# Swapping side chains on a minibinder for a Fusarium peroxiredoxin domain

The target was a peroxiredoxin C-terminal domain-containing protein from Fusarium.

Target sequence: MISQEDLDNIAEKGIAFIIRSVFVIDPSKKIRLTMMYPASAGRNSAEVLRAIDSLQTGDKKGVVTPINWQVGDDVIVPPSVSTEDAEKKFGNVREVKPYWRFTKA

Starting binder sequence: QLNYPPVLLVDILDGGRLILEFFAPDPDDPSKRVSIPIPFKNVKKSDIEKVYDSNGVPTGIKFSKKIKRRAIKILRRNAKHPLVFKQMVDLLN

The two are predicted to dock like this:
């Protein structure tokens, strides 16, 4: 038999009952990324780590990672960085367009 | 080679469950991370507080003293290297 105390505890304990939320917290204690899933969906831990790698690469190197990026792939030079400055900083820069330039991470 | 700064995953699950997973660079292999996952049960709303900026954007998470004390106890037992322990503890508020 389910007691009234059990029903009350279920309601009180359900702080994330409907939505599964994953937060990535950096060393400055800031949220860098949030992922939200229906409760029925398990997260992909490899994707979480890939997303962390992308954020940390951008923080360290001053680059942007493209769609479907994996560790080891080329990265994008931010639009705010001139090609001249990018070549000084990263070495070889492969320019597809003036606003779409790649370099090795 | 990339450095792997410490990072904390906060995984809020249904039914009052929470997993804190701490990552830090492996002191013996800088190309790798070590991790310590810590599950919690019976987590209440008061145990987790989201912090918001003036625009209503969540910017951080604060944990209750109960959560922090258990996390530090587990980290102390499981972090094999003093640097790993310090880096992981520093991720807590």
């Amino acid at each position: 038999m389910i007691s009234q105390e059990d029903l009350d505890n279920i309601a009180e304990k359900g702080i994330a009952f409907i939505i599964r939320s994953v937060f990535v917290i950096d060393p400055s204690k800031k949220i860098r990324l949030t992922m939200m899933y229906p409760a029925s969906a398990g997260r992909n831990s490899a994707e979480v780590l890939r997303a962390i790698d992308s954020l940390q690469t951008g923080d360290k190197k001053g680059v942007v990672t493209p769609i479907n990026w994996q560790v080891g792939d080329d990265v994008i030079v931010p639009p705010s960085v001139s090609t001249e400055d990018a070549e000084k900083k990263f070495g070889n820069v492969r320019e597809v367009k003036p606003y779409w330039r790649f370099t090795k991470a | 080679q990339l450095n792997y700064p410490p990072v904390l995953l906060v995984d809020i699950l249904d039914g009052g469950r929470l997993i804190l997973e701490f990552f830090a660079p492996d002191p013996d292999d800088p190309s790798k991370r070590v991790s310590i996952p810590i599950p919690f049960k019976n987590v209440k709303k008061s145990d987790i507080e989201k912090v918001y900026d003036s625009n209503g954007v969540p910017t951080g998470i604060k944990f209750s003293k109960k959560i922090k004390r258990r996390a530090i106890k587990i980290l102390r037992r499981n972090a094999k290297h003093p640097l790993v322990f310090k880096q992981m503890v520093d991720l807590l508020n």

All structures and effects on binding were computed, and none was measured.

## 1. F23N + P58D

The binder's Phe23 rested against the target's Leu49, while its Pro58 grazed the target's Ile31. Predicted binding was greatly diminished by this pair of swaps.

Neither Asn23 nor Asp58 held a lasting contact, the binder settled differently, and its Arg33 lost a salt bridge to the target's Asp53. Polar groups probably suited these greasy spots poorly, though neither swap was tested alone. The starting design remained the incumbent.

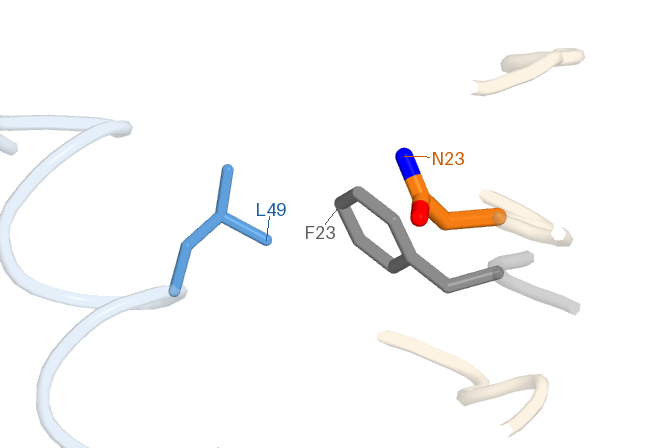
F23N beside the target's Leu49, with the old side chain gray, the new one orange and target residues blue. In every panel, a dashed line is a polar contact in that particular model; the text follows the consensus of the predictions, so the two can differ.

## 2. D11E + R33K

The binder's Asp11 formed a salt bridge with the target's Arg43, and its Arg33 bonded to the target's Asp53 and Gln56. With both swaps introduced, binding was expected to stay about the same.

The longer Glu11 reached the target's Arg20 as well as Arg43, while Lys33 gave up its polar bonds and leaned on the target's Leu49. Gain and loss may have cancelled, and the incumbent stayed.

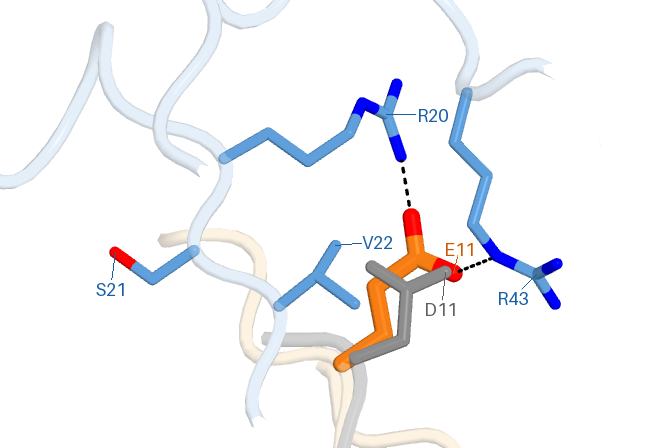
D11E with the target's Arg20, Ser21, Val22 and Arg43.

## 3. G15E

Gly15, in a binder loop, brushed the target's Lys13 and Phe17. On this prediction, the swap made little difference to binding.

Glu15 found no regular partner, so its charge apparently went unused, and it was not kept. The binder's Leu92 also lost a backbone hydrogen bond to the target's Lys29, evidently at little cost.

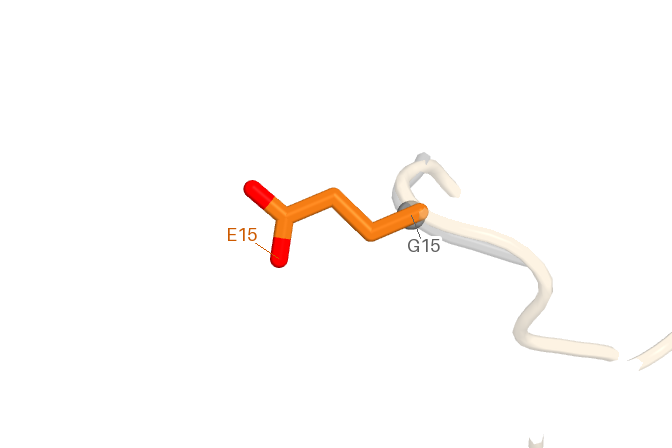
G15E, with the old binder laid onto the new pose and no target residue near enough to draw.

## 4. I12K + D14S

On the binder's first strand, Ile12 made a backbone hydrogen bond to the target's Ser21 and touched the target's Phe23, while Asp14 lay against the target's Phe17. Predicted binding was essentially unaffected by the swaps.

Both side-chain contacts disappeared, but Lys12 retained the backbone bond, and the binder's Asp11 gained a salt bridge to the target's Arg20. This end of the strand seemed to rely more on backbone than on side chains. The incumbent was unchanged.

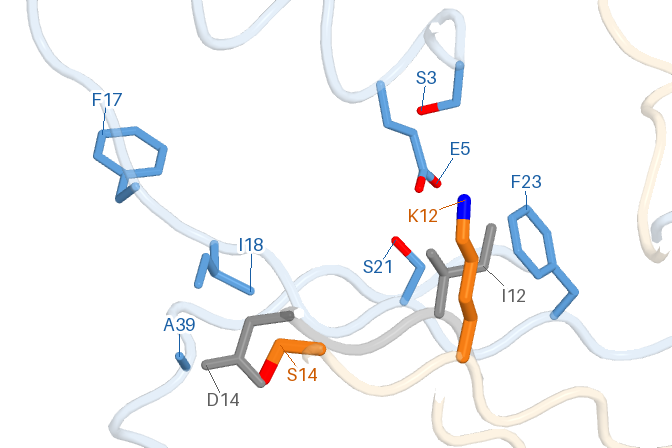
I12K + D14S near the target's Phe17, Ile18, Ser21 and Phe23.

## 5. L8R + I61L

The binder's Leu8 met the target's Ile25 through both backbone and side chain. Its Ile61, on the fifth strand, sat against the target's Phe23, Ile25 and Ile31. With these swaps in place, binding was predicted to weaken sharply.

Arg8 preserved the Ile25 contacts, but Leu61 no longer reached Ile31, and the binder's Lys50 came away from the target's Phe23. A charge beside this hydrophobic patch, a poorer fit at position 61, or both could have been responsible. The mutant was dropped.

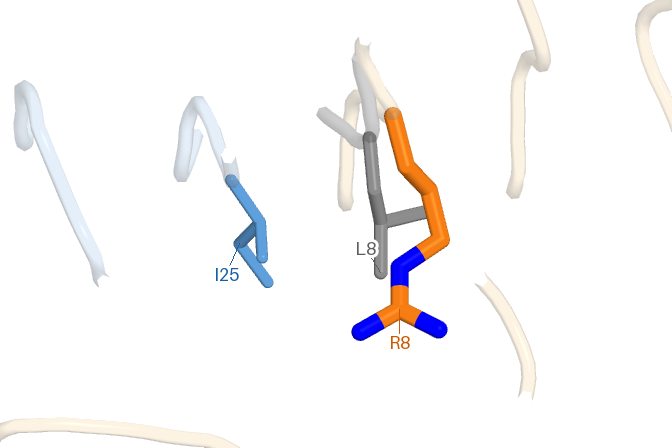
L8R next to the target's Ile25.

## 6. V10F

The binder's Val10 paired its backbone with the target's Phe23 and nestled against that residue's ring. On this prediction, the swap made binding weaker.

Phe10 kept the pairing and added contact with the target's Ile25, but the binder's Ile61 lost touch with the target's Phe23. The larger side chain probably crowded an already filled patch, so valine stayed.

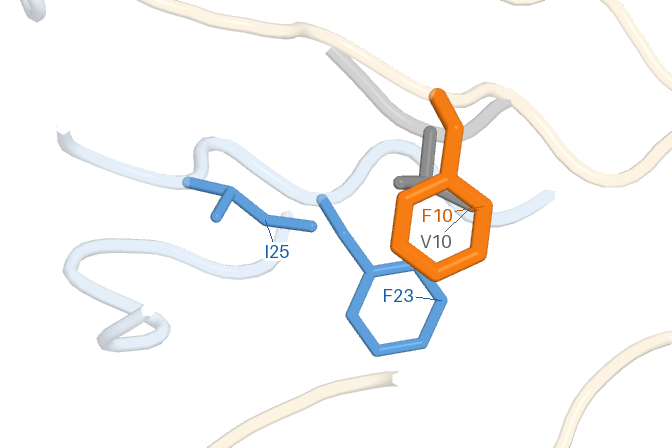
V10F with the target's Phe23 and Ile25.

## 7. L9F + N93I

The binder's Leu9 sat among the target's Val24, Val48 and Ile52, where a strand meets a helix. Its terminal Asn93 skimmed the target's Lys29. Predicted binding was diminished in this mutant.

Phe9 held on to Val48 alone, while Ile93 made a backbone hydrogen bond to Lys29. A rigid ring may have fitted the groove badly, although the second swap could have contributed. Neither was carried forward.

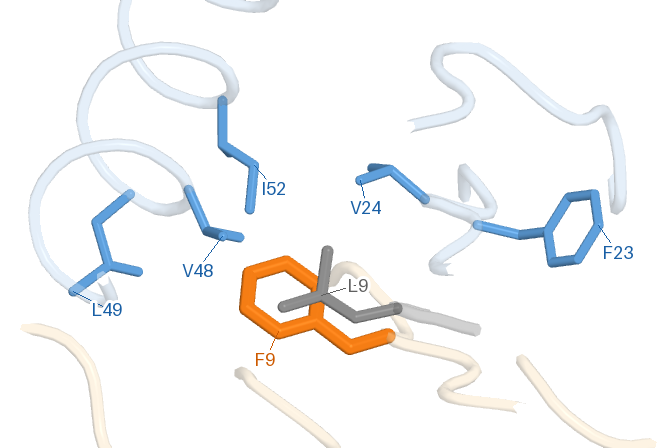
L9F among the target's Val24, Val48, Leu49 and Ile52.

## 8. L9M + K50I

This mutant again changed the binder's Leu9, along with its Lys50, which lay against the target's Phe23 from the fourth strand. With both introduced, binding was expected to hold roughly level.

Met9 touched the target's Val22 and Val48. Ile50 kept the Phe23 contact, added the target's Leu7 and formed a backbone hydrogen bond to its Gln4. Flexible methionine perhaps adapted to the groove, or Ile50 offset a loss. The incumbent stood.

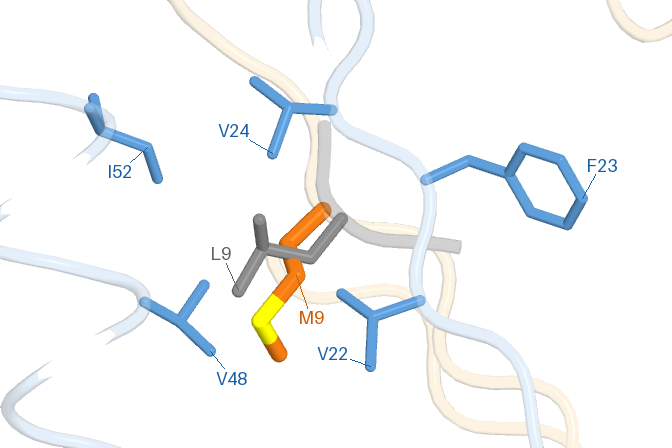
L9M among the target's Val22, Val24, Val48 and Ile52.

## 9. L2E + V10F

The binder's Leu2 lightly touched the target's Thr57, Lys60 and Lys61, and its Val10 adjoined the target's Phe23. On this prediction, the pair weakened binding.

Glu2 formed a salt bridge with Lys60, but the binder's Lys50 lost contact with the target's Phe23. Since V10F had also fared worse alone, its bulk was the likelier cause. Both swaps were discarded.

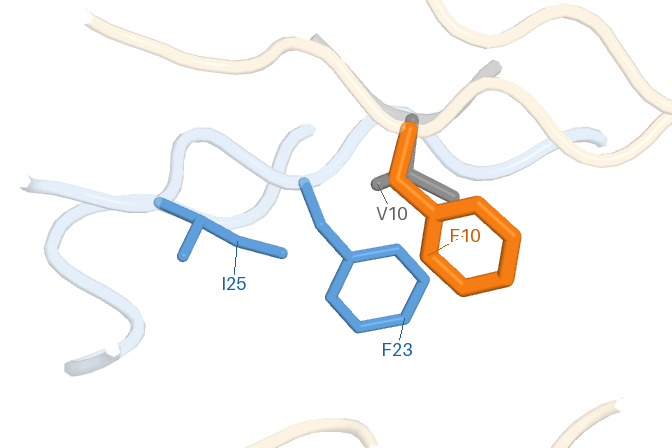
V10F beside the target's Phe23 and Ile25.

## 10. R33I

Arg33, on the binder's third strand, had a salt bridge to the target's Asp53 and a hydrogen bond to its Gln56. Modelled binding was reduced by this swap.

Ile33 made no lasting contact, and the binder's Tyr4 moved against that stretch of target helix without making up the loss. Lysine had been tolerated in mutant 2 even without the bridge, so a long, positive side chain may have mattered more than any particular bond. Arginine stayed.

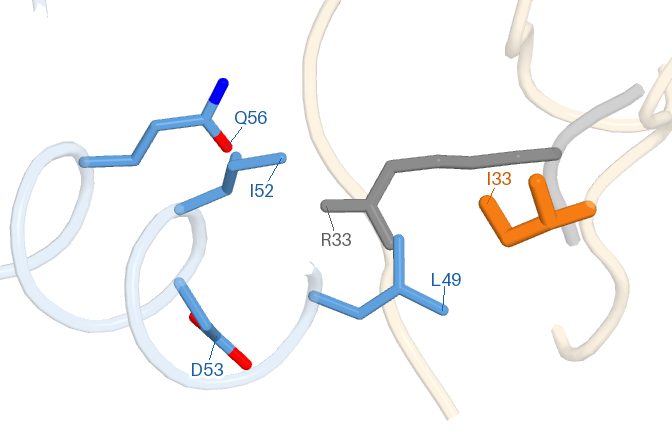
R33I with the target's Leu49, Ile52, Asp53 and Gln56.

## 11. V7P + L91Y

The binder's Val7 touched the target's Ile52, and its Leu91, in the second helix, hovered near the target's Ile25, Asp26, Pro27 and Lys29. With these swaps introduced, binding was predicted to weaken.

Pro7 added the target's Val24 and Tyr91 settled against Ile25, Asp26 and Pro27, so the new contacts did not explain the result. Proline may have strained the binder's first strand. The incumbent stayed.

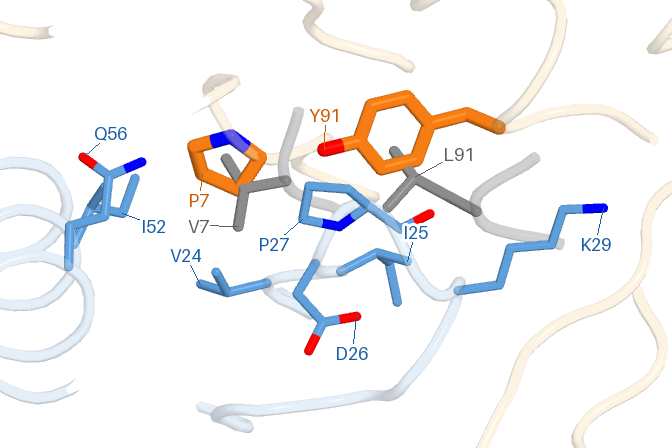
V7P + L91Y with the target's Val24, Ile25, Asp26, Pro27 and Ile52.

## 12. G60E

Gly60, on the binder's fifth strand, made only glancing contact with the target's Lys29 and Ile31. On this prediction, the swap made binding stronger.

Glu60 lay along the target's Lys30 and formed a salt bridge with it, and no existing contact was lost. The likely benefit was a complementary charge where there had been no side chain, though glutamate also generally suits strands better than glycine. This mutant became the incumbent.

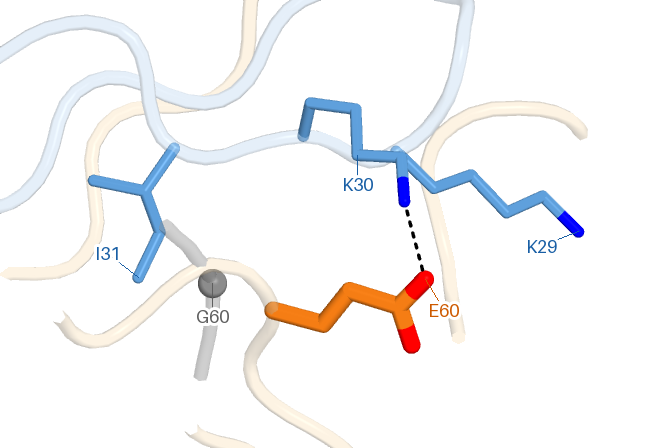
G60E beside the target's Lys29, Lys30 and Ile31.

## 13. P5E + L9I

The binder's Pro5 rested on the target's Gln56 and hydrogen-bonded to it through the backbone. Its Leu9 occupied the groove lined by the target's Val24, Val48 and Ile52. Predicted binding was enhanced by the two swaps.

Glu5 kept the Gln56 contacts and reached the target's Lys60, despite approaching the like-charged Asp59. Ile9 retained Val48 and Ile52. Isoleucine's preference for strands or the extra reach of Glu5 may have helped, but their effects were not separated. Both joined G60E in the incumbent.

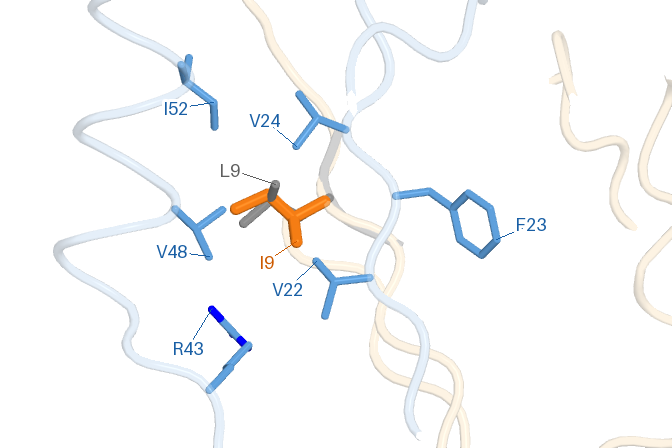
L9I among the target's Val24, Val48 and Ile52.

## 14. K45E + L92E

In the binder's loops, Lys45 just reached the target's Glu12, and Leu92 made a backbone hydrogen bond to the target's Lys29. With both turned to glutamate, binding was predicted to weaken greatly.

The binder could no longer be placed reliably, so its contacts were unknown. Glu45 might have been repelled by the target's acidic Asp8 and Glu12, or losing Leu92 might have unsettled the binder's tail. The mutant was set aside.

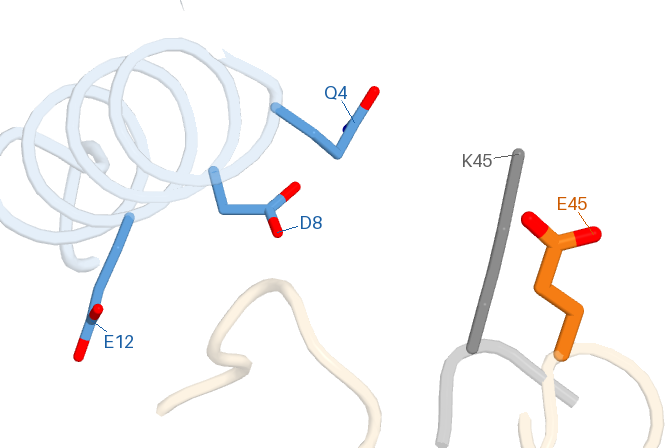
K45E with the target's Gln4, Asp8 and Glu12.

## 15. E5L + R33F

The binder's Glu5 touched the target's Gln56 and Lys60, and its Arg33 paired with the target's Asp53. On this prediction, the swaps made binding weaker.

Leu5 kept the backbone bond to Gln56, but Phe33 found no stable partner, and the binder's Glu21 lost its salt bridge to the target's Arg43. The echo of R33I suggested that hydrophobic residues suited position 33 poorly, though Leu5 may have shared the cost. The incumbent held.

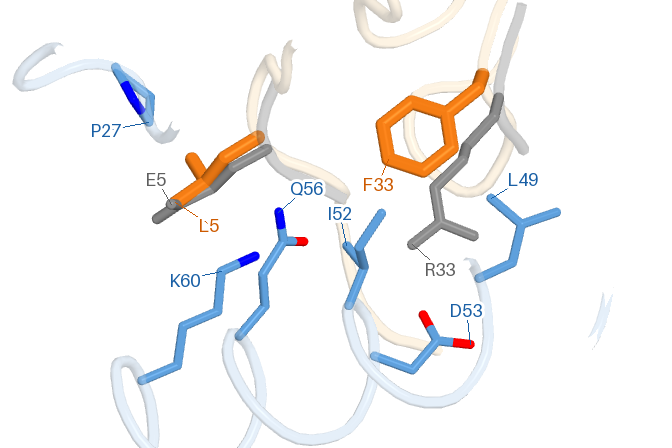
E5L + R33F near the target's Asp53, Gln56 and Lys60.

## 16. Y4K + E5Q

The binder's Tyr4 only brushed the target's Asp53, Gln56 and Lys60, while its Glu5 bonded to Gln56 and sat close to the target's Asp59. Predicted binding was improved by this pair.

Lys4 formed a salt bridge with Asp53, and neutral Gln5 retained the Gln56 contacts without the unfavorable charge near Asp59. Either or both could have improved the match to this helix's acidic residues. This mutant became the incumbent.

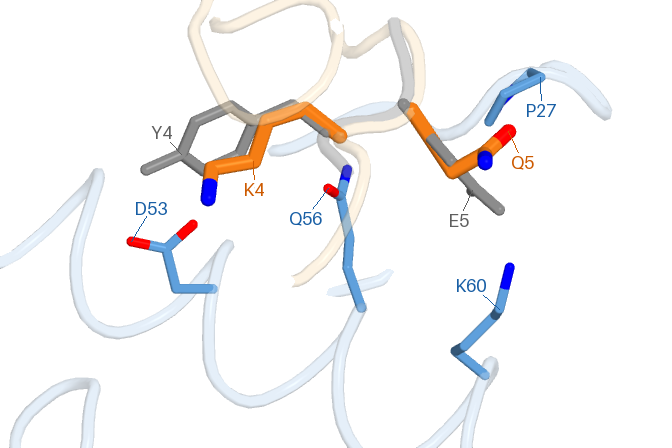
Y4K + E5Q with the target's Asp53, Gln56 and Lys60.

## 17. D11S

The binder's Asp11 still formed its salt bridge with the target's Arg43. With serine introduced, binding was expected to remain about the same.

Ser11 merely skimmed the target's Ser21, Val22 and Arg43. The bridge appeared dispensable, perhaps because the binder's Glu21 also paired with Arg43. The incumbent kept Asp11.

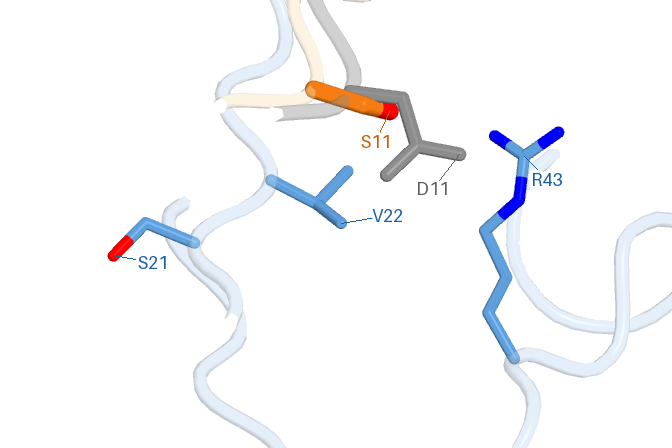
D11S beside the target's Ser21, Val22 and Arg43.

## 18. D14Q + K45Y

The binder's Asp14 now only grazed the target's Phe17, and its Lys45 lay against the target's Glu12. On this prediction, the swaps left binding much as it was.

Gln14 leaned on Phe17 and Tyr45 on the target's Lys13. These peripheral positions seemed tolerant, with no evident need for a positive charge at 45. The incumbent was retained.

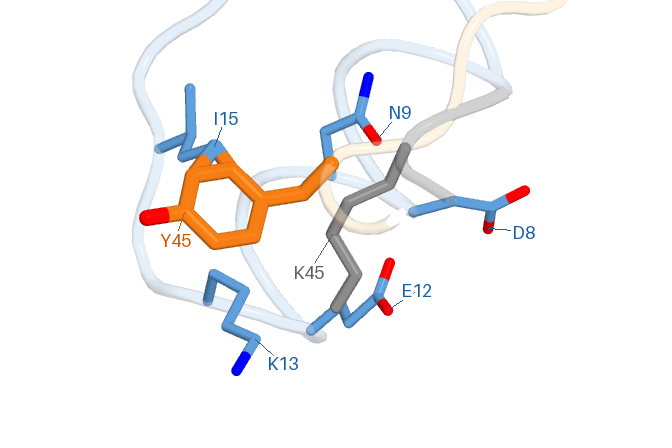
K45Y near the target's Asp8, Glu12 and Lys13.

## The resulting design

The best design overall was mutant 16, carrying Y4K + P5Q + L9I + G60E relative to the start. Its predicted binding was far better than the starting design's, and its interface was modelled with confidence.

Final binder sequence: QLNKQPVLIVDILDGGRLILEFFAPDPDDPSKRVSIPIPFKNVKKSDIEKVYDSNGVPTEIKFSKKIKRRAIKILRRNAKHPLVFKQMVDLLN

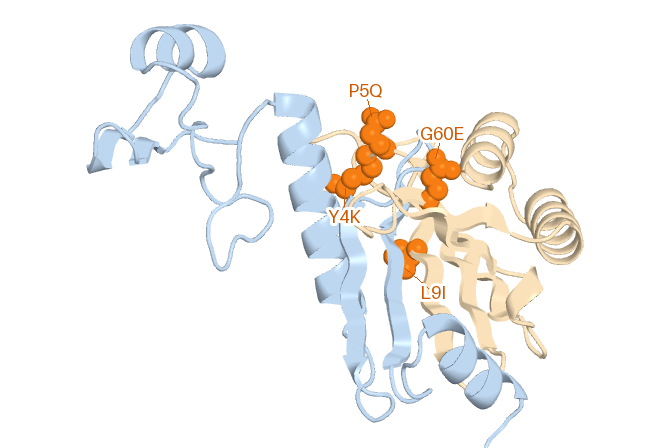
The whole final complex, with the target pale blue, the binder pale orange and side chains that differ from the start as orange spheres.

## What this target wants from a binder

The predictions favored an interface built on strand pairing. Binder positions 8, 10 and 12 bonded to the backbone of the target's Ile25, Phe23 and Ser21, and binder Thr59 to that of the target's Ile31. Around this pairing they favored well-fitted hydrophobic side chains: binder Leu8, Val10 and Ile61 over the patch formed by the target's Phe23, Ile25 and Ile31, binder Val7 and Ile9 toward the target's Val48 and Ile52, and binder Phe23 against the target's Leu49.

At the rim, they favored matched charges: glutamate at binder position 60 for the target's Lys30, and positive side chains at 4 and 33 for its Asp53. Neutral glutamine at 5 sat well against the target's Gln56. Binder positions 11, 12, 14 and 15 tolerated the swaps tried.

The clearest things to avoid were an aromatic ring at binder position 10 and a hydrophobic residue at 33. The predictions also disfavored F23N + P58D, L8R + I61L and K45E + L92E strongly, and L9F + N93I and V7P + L91Y more moderately, though those swaps were judged only in pairs.